# Walking through a nanobody design against YhcF

The target was YhcF, a GntR-family DNA-binding transcriptional regulator from Bacillota, possibly represented here by a single domain.

Target sequence: MKLILNDNEPIFIQIAKAIEDEILSQGIKEEEQIPSTTELSKLYKINPATVLKGINILVDNNILYKKRGIGMFVNKGAKETIIISRKENFKKIYIRELIQEAKKLSINKEDLIEMITNYKG

Starting nanobody (VHH) sequence: QVQLVESGGGSVQPGESLRLSCQASGRDIRSLVMAWYRQAPGKQRELVARILLNGETNYGDSAWGRFTISRDNTRNTVYLQMTSLNVEDTAVYYCNGNDVASRWSYGADNYWGRGTQVTVSS

The two are predicted to dock like this:
Amino acid sequence: MKLILNDNEPIFIQIAKAIEDEILSQGIKEEEQIPSTTELSKLYKINPATVLKGINILVDNNILYKKRGIGMFVNKGAKETIIISRKENFKKIYIRELIQEAKKLSINKEDLIEMITNYKG
Amino acid sequence: QVQLVESGGGSVQPGESLRLSCQASGRDIRSLVMAWYRQAPGKQRELVARILLNGETNYGDSAWGRFTISRDNTRNTVYLQMTSLNVEDTAVYYCNGNDVASRWSYGADNYWGRGTQVTVSS
């Protein structure tokens, strides 16, 4: 699991996203155990409470589940849940912001579609 | 403050139907990905049904073909129509709402009801 911390988001959010990215890439499969809070804390030199906060967000969202005395595991259906959540977020955050800014600049939908079509990424 | 309140649970015999309701307050359900989850004794909480912002639906394996999620925007309510119930459907059913547009989408704007018990027994 690769995690390069930045200042743009709280650390516990970055931990949660990194675990989700491992699930999406199949680096950790459904029903498999994730690295422990202690292992993540040592590996990335992050306060254990902050690591646990990130993990608990994923438990609350039904991405992970806890086996008491054993650790945290990837739930069945987690990959699909993550994909759906990220697609809906993409629509609501990025598409909405794009349309709002286009309106401010008097860019109509036809021009906006042309800009997207001609863009080389 | 978003609150989700489930109702419609109860005891039924195999083959019967139930309709669960989830009344939302504090937020328009059209702005949330709404879902039903369930948890049977000794099992992990699992997805039953999901309704996306645009109204598209998505079902867990155990519910496919027997259960239908819907919403009534005028009553701000999400329903789960369950048919052909069997003993394996015995669980606590939870309503869930998720605001995927928040920067805290991993938990800060994820809402759960208290659950309603469904018991299927002969």

The site was mostly helical. The binder's CDR1, CDR2 and part of CDR3 met the target helix running from Glu80 to Lys92. Other CDR3 and framework residues reached target Ile13, Lys17, Asp60, Asn61, Asn62 and Tyr65. Numbering is sequential along each chain, with no antibody scheme applied.

Every structure and effect described here was computed, not measured. Each design was made from, and compared with, the best one so far, called the baseline.

## 1. Ser31Arg and Leu52Phe

The binder was changed by Ser31Arg in CDR1 and Leu52Phe in CDR2, and predicted binding was greatly impaired. Ser31 had made a backbone hydrogen bond with target Lys92, while Leu52 had rested against target Ile84 and Glu88. The variant could not be placed reliably. Charge repulsion from arginine or crowding by phenylalanine may have been responsible.

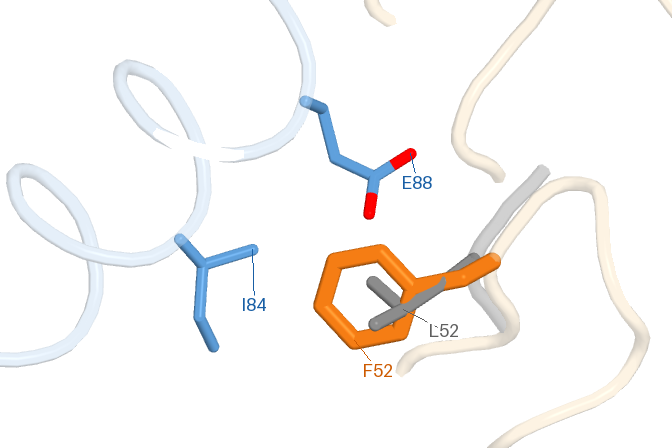
Leu52Phe is laid onto the baseline pose near target Ile84 and Glu88, with the old side chain gray, the new one orange and target residues blue. Throughout, dashed lines are the polar contacts of just the one model drawn; the text goes by what most predictions agree on, which may be fewer bonds.

## 2. Asn98Ser and Asn110Thr

When Asn98Ser and Asn110Thr were modeled in CDR3, the complex was strongly destabilized. Asn98 had hydrogen-bonded to target Asn61. Asn110 had touched that residue and bonded to both the side chain and backbone of target Asp60. Shorter side chains might not reach these partners, but no dependable pose emerged to show it.

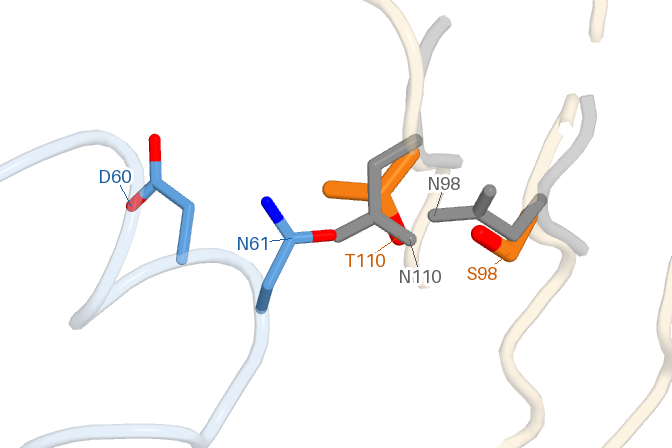
Asn98Ser and Asn110Thr are shown with target Asp60 and Asn61.

## 3. Asn58Val

Compared with the baseline, the binder carrying Asn58Val in CDR2 showed a large loss of predicted affinity. Asn58 had hydrogen-bonded to target Glu80 while lying against target Ile84. The new pose was uncertain, but valine's side chain cannot form hydrogen bonds, which suggested that the polar contact mattered.

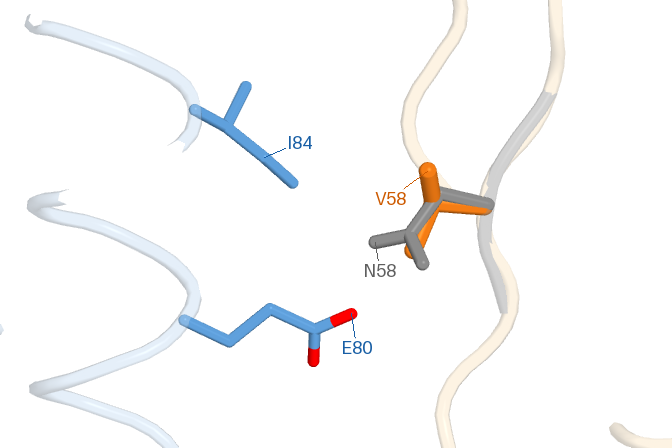
Asn58Val is laid onto the baseline pose beside target Glu80 and Ile84.

## 4. Asn110Gln

The next change was Asn110Gln, and predicted binding fell sharply, leaving no trustworthy pose. Glutamine keeps the amide but adds one carbon. The bonds to target Asp60 therefore seemed to require a particular geometry as well as the right chemical group.

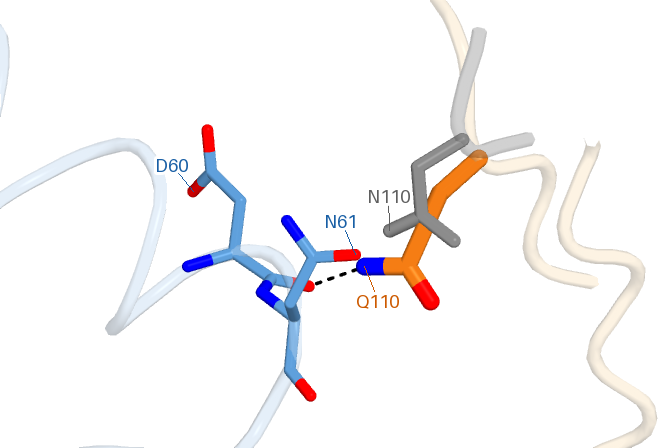
Asn110Gln is shown with target Asp60 and Asn61.

## 5. Asn110Thr

Modeling Asn110Thr alone greatly destabilized the complex and left its arrangement unresolved. Threonine's short, branched side chain probably could not reproduce the amide's bonds to target Asp60. This change was enough to account for design 2, so the effect of Asn98Ser remained unknown.

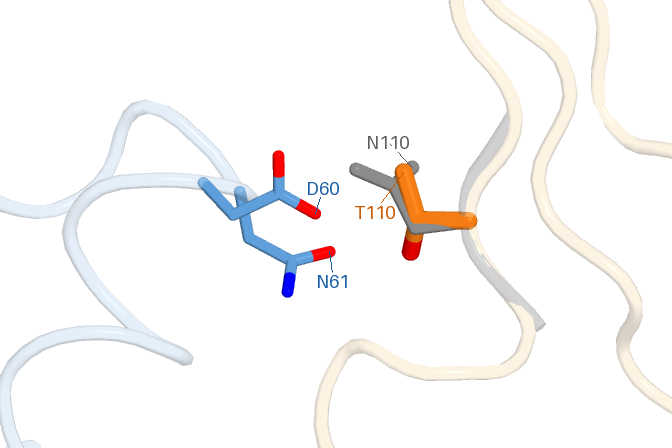
Asn110Thr is laid onto the baseline pose beside target Asp60 and Asn61.

## 6. Val100Tyr and Asn110His

The binder carrying Val100Tyr and Asn110His in CDR3 had far lower predicted affinity than the baseline. Val100 had nestled against target Ser85, Glu88 and Asn89, where tyrosine may be too bulky. Histidine also displaced the amide facing target Asp60. No credible pose was found, and either change could have been responsible.

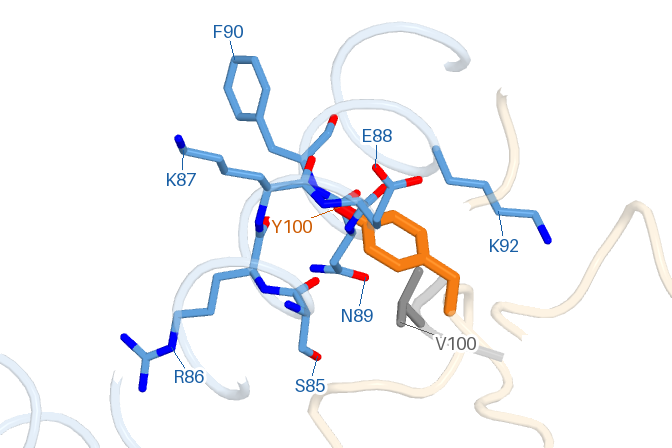
Val100Tyr is laid onto the baseline pose among target residues including Ser85, Glu88, Asn89 and Lys92.

## 7. Tyr106Lys and Gly107Arg

CDR3 was changed by Tyr106Lys and Gly107Arg, and predicted binding was severely impaired. Tyr106 had covered target Ile13 and Lys17, and Gly107 had just grazed target Ile57. Two positive charges near target Lys17 and these hydrophobic residues may have been unwelcome, though the new contacts could not be established.

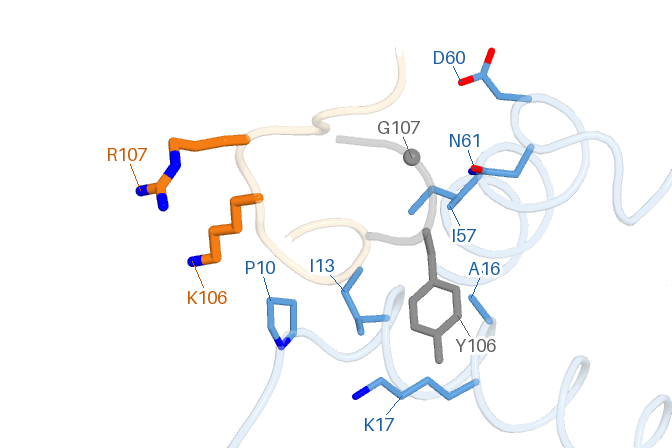
Tyr106Lys and Gly107Arg are laid onto the baseline pose near target Ile13, Lys17 and Ile57.

## 8. Arg50Asn and Tyr106Phe

When Arg50Asn in CDR2 and Tyr106Phe in CDR3 were modeled, the complex was heavily destabilized, with no convincing placement. Arg50 had hydrogen-bonded to target Thr81 and leaned on target Ile84, contacts that asparagine may be too short to make. Phenylalanine kept the ring but dropped the hydroxyl, and its share of the loss was unknown. The starting sequence remained the baseline.

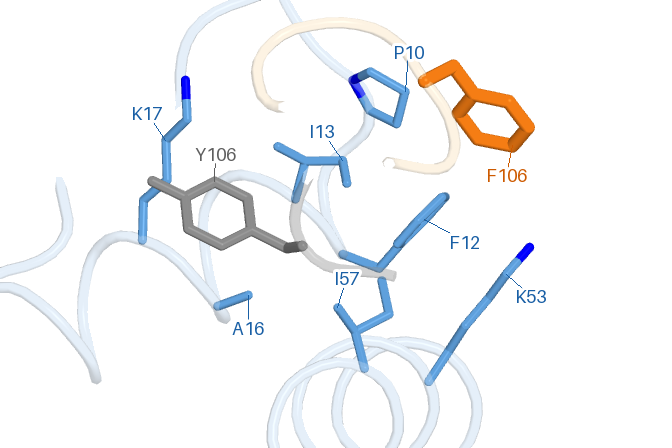
Tyr106Phe is laid onto the baseline pose near target residues including Ile13 and Lys17.

## 9. Ser31Asp and Val33Leu

The binder carrying Ser31Asp and Val33Leu in CDR1 showed a large gain in predicted affinity. Asp31 kept the backbone bond to target Lys92 and added a salt bridge to target Arg96. Where Val33 had pressed against target Glu88, Leu33 only brushed target Ile84, Ser85 and Glu88. Elsewhere, binder Val100 gained a backbone hydrogen bond to target Asn89, and binder Arg103 bonded to target Ser85.

An acid plausibly suited this positively charged stretch, although the Arg96 bridge did not persist in later models and neither change was tested alone. Both were carried into the new baseline.

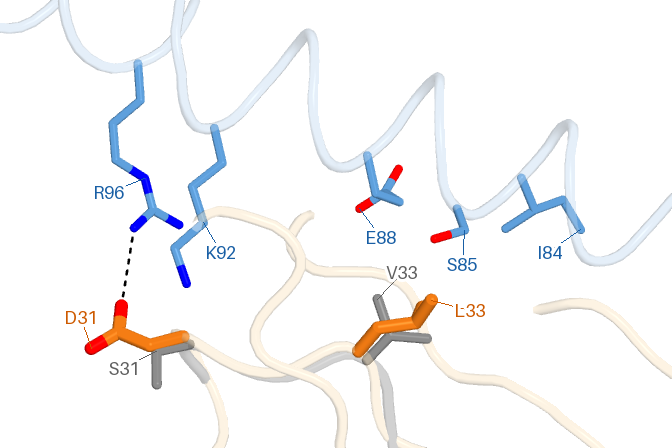
Ser31Asp and Val33Leu are shown with target Ile84, Ser85, Glu88, Lys92 and Arg96.

## 10. Leu33Ile

The binder was next changed by Leu33Ile, and predicted binding weakened. Isoleucine sat more firmly against target Glu88 than leucine had. However, binder Leu53 lost its backbone bond to that residue, and binder Val100 lost contact with target Lys92. Branching near the backbone, as in valine, may have shifted the neighboring loops. Leu33 was kept.

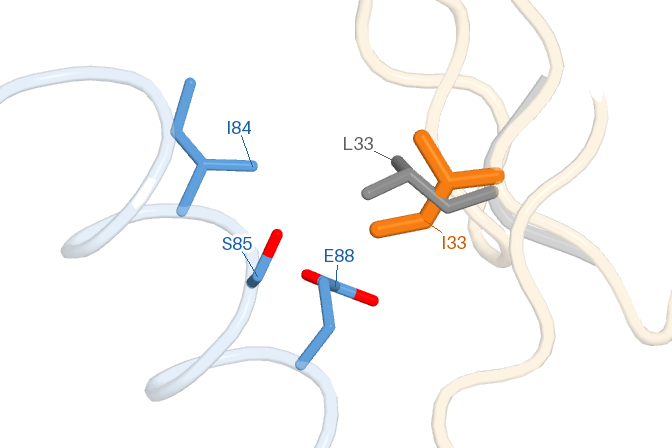
Leu33Ile is shown with target Ile84, Ser85 and Glu88.

## 11. Asn54Asp

When Asn54Asp was modeled in CDR2, the complex was stabilized. Asn54 had scarcely reached target Lys91, whereas Asp54 formed a salt bridge with it. The two side chains are nearly the same shape, so the added charge was the likely cause. This design became the baseline.

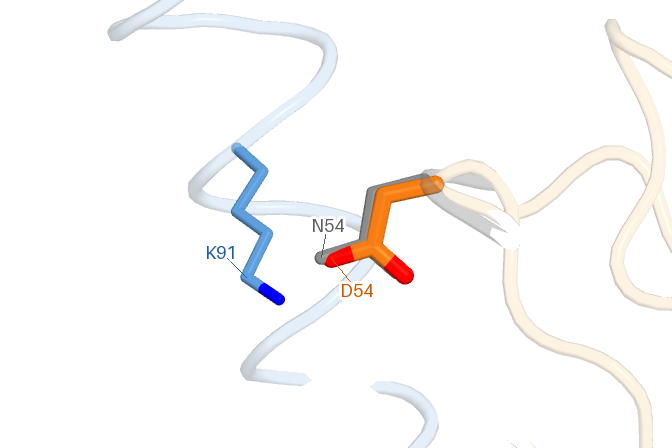
Asn54Asp is shown with target Lys91.

## 12. Asp31Gln and Val100Asp

Against the new baseline, the binder carrying Asp31Gln and Val100Asp lost much of its predicted affinity. Gln31 retained the backbone bond to target Lys92 but carried no charge. Asp100 still lay against target Glu88 and Asn89 and added target Ser85, but lacked Val100's backbone bond to Asn89. Other contacts shifted in both directions. Removing an acid near target Lys92 and placing one beside target Glu88 could each have been costly.

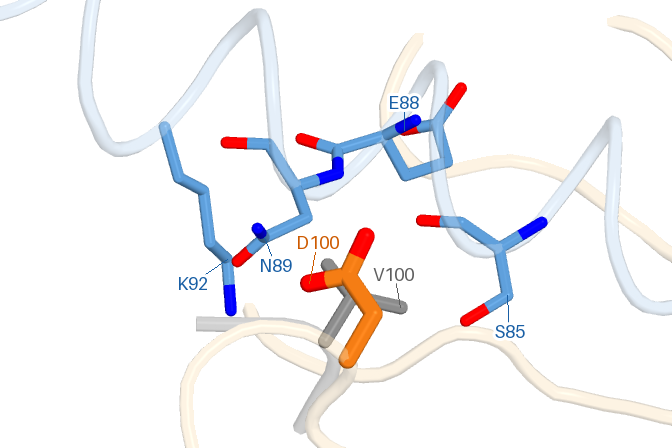
Val100Asp is shown with target Ser85, Glu88, Asn89 and Lys92.

## 13. Asp31Lys and Leu33Tyr

CDR1 was changed by Asp31Lys and Leu33Tyr, and predicted binding was greatly impaired. Lys31 held no lasting contact with the target, perhaps because target Lys92 repelled it. Tyr33 settled against target Ile84, but binder Leu53 lost contact with target Lys92, and binder Val100 lost its backbone bond to target Asn89. The ring's bulk may also have contributed.

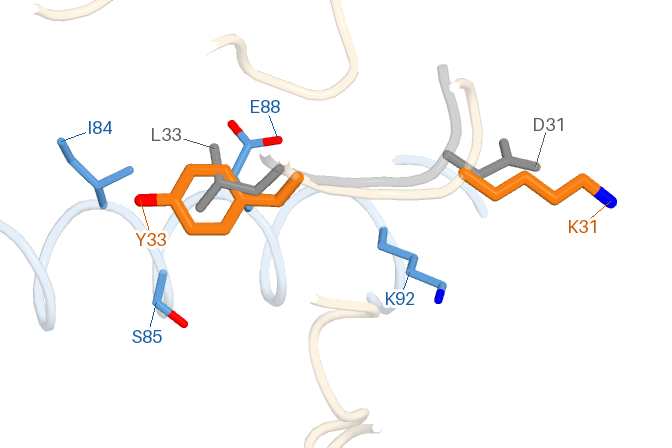
Asp31Lys and Leu33Tyr are shown with target Ile84, Ser85, Glu88 and Lys92.

## 14. Leu52Arg

Modeling Leu52Arg destabilized the complex. Leu52 had rested against target Glu88. Arginine touched both that residue and target Ile84 but formed no salt bridge. Binder Leu33 gained contact with target Ile84, while binder Asn58 lost its hold on target Glu80 and Ile84, and binder Arg50 no longer leaned on target Thr81. The larger side chain appeared to disturb its CDR2 neighbors.

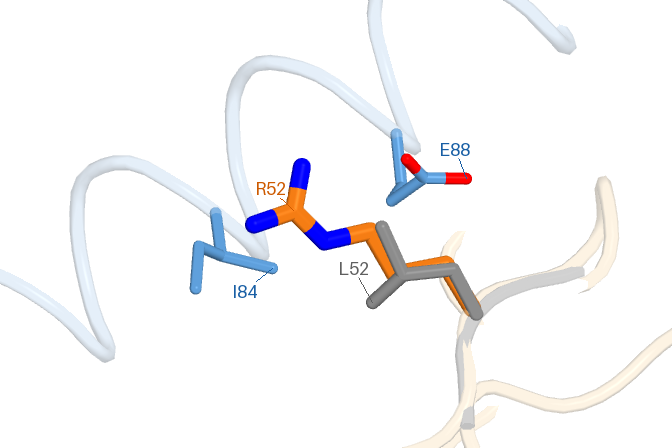
Leu52Arg is shown with target Ile84 and Glu88.

## 15. Asp31Val and Arg50Glu

The binder carrying Asp31Val and Arg50Glu showed a steep drop in predicted affinity and could not be positioned reliably. Valine removed the charge near target Lys92. Glutamate replaced the arginine that had engaged target Thr81 and Ile84, and might have been repelled by target Glu80. The two effects could not be separated.

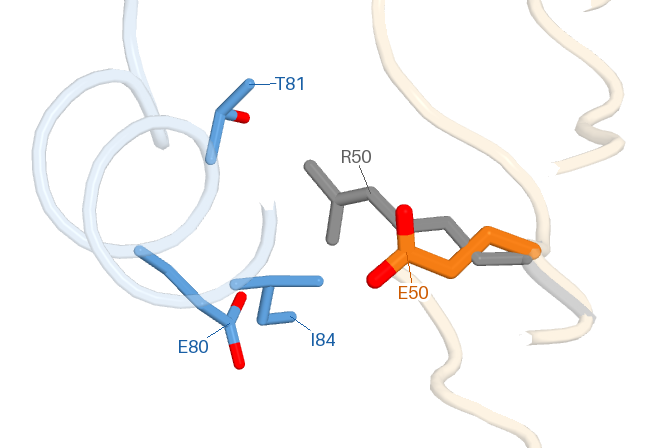
Arg50Glu is laid onto the baseline pose near target Glu80, Thr81 and Ile84.

## The final design and the target's preferences

Design 11 was the best overall, carrying Ser31Asp, Val33Leu and Asn54Asp. Its interface was modeled with confidence, and its predicted binding was far better than the starting binder's.

Final sequence: QVQLVESGGGSVQPGESLRLSCQASGRDIRDLLMAWYRQAPGKQRELVARILLDGETNYGDSAWGRFTISRDNTRNTVYLQMTSLNVEDTAVYYCNGNDVASRWSYGADNYWGRGTQVTVSS

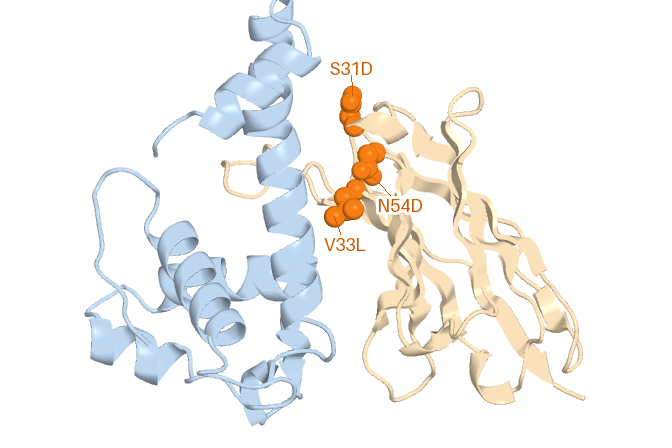
The final complex is shown with the target pale blue, the binder pale orange and the side chains that differ from the start as orange spheres.

The predictions favored acids facing the target's lysines: binder Asp54 at Lys91 and, less directly demonstrated, binder Asp31 near Lys92. Against the middle of that target helix, they favored modest aliphatic side chains, namely binder Leu33, Leu52 and Val100. They also favored keeping precise polar contacts, with binder Asn110 at target Asp60, binder Asn58 at target Glu80 and probably binder Arg50 at target Thr81.

Positions that were never varied supported the interface too. Binder Asp99 paired with target Lys92, binder Arg103 paired with target Glu20, binder Trp104 covered target Ile13 and Lys17, and framework residues held target Asp60, Asn62 and Tyr65.

The predictions argued most directly against replacing binder Asn58 or Asn110, or introducing Ile33 or Arg52. On the weaker evidence of paired changes, they also discouraged positive charge at binder positions 31, 106 and 107, acids at 50 and 100, and aromatic bulk at 33, 52 and 100.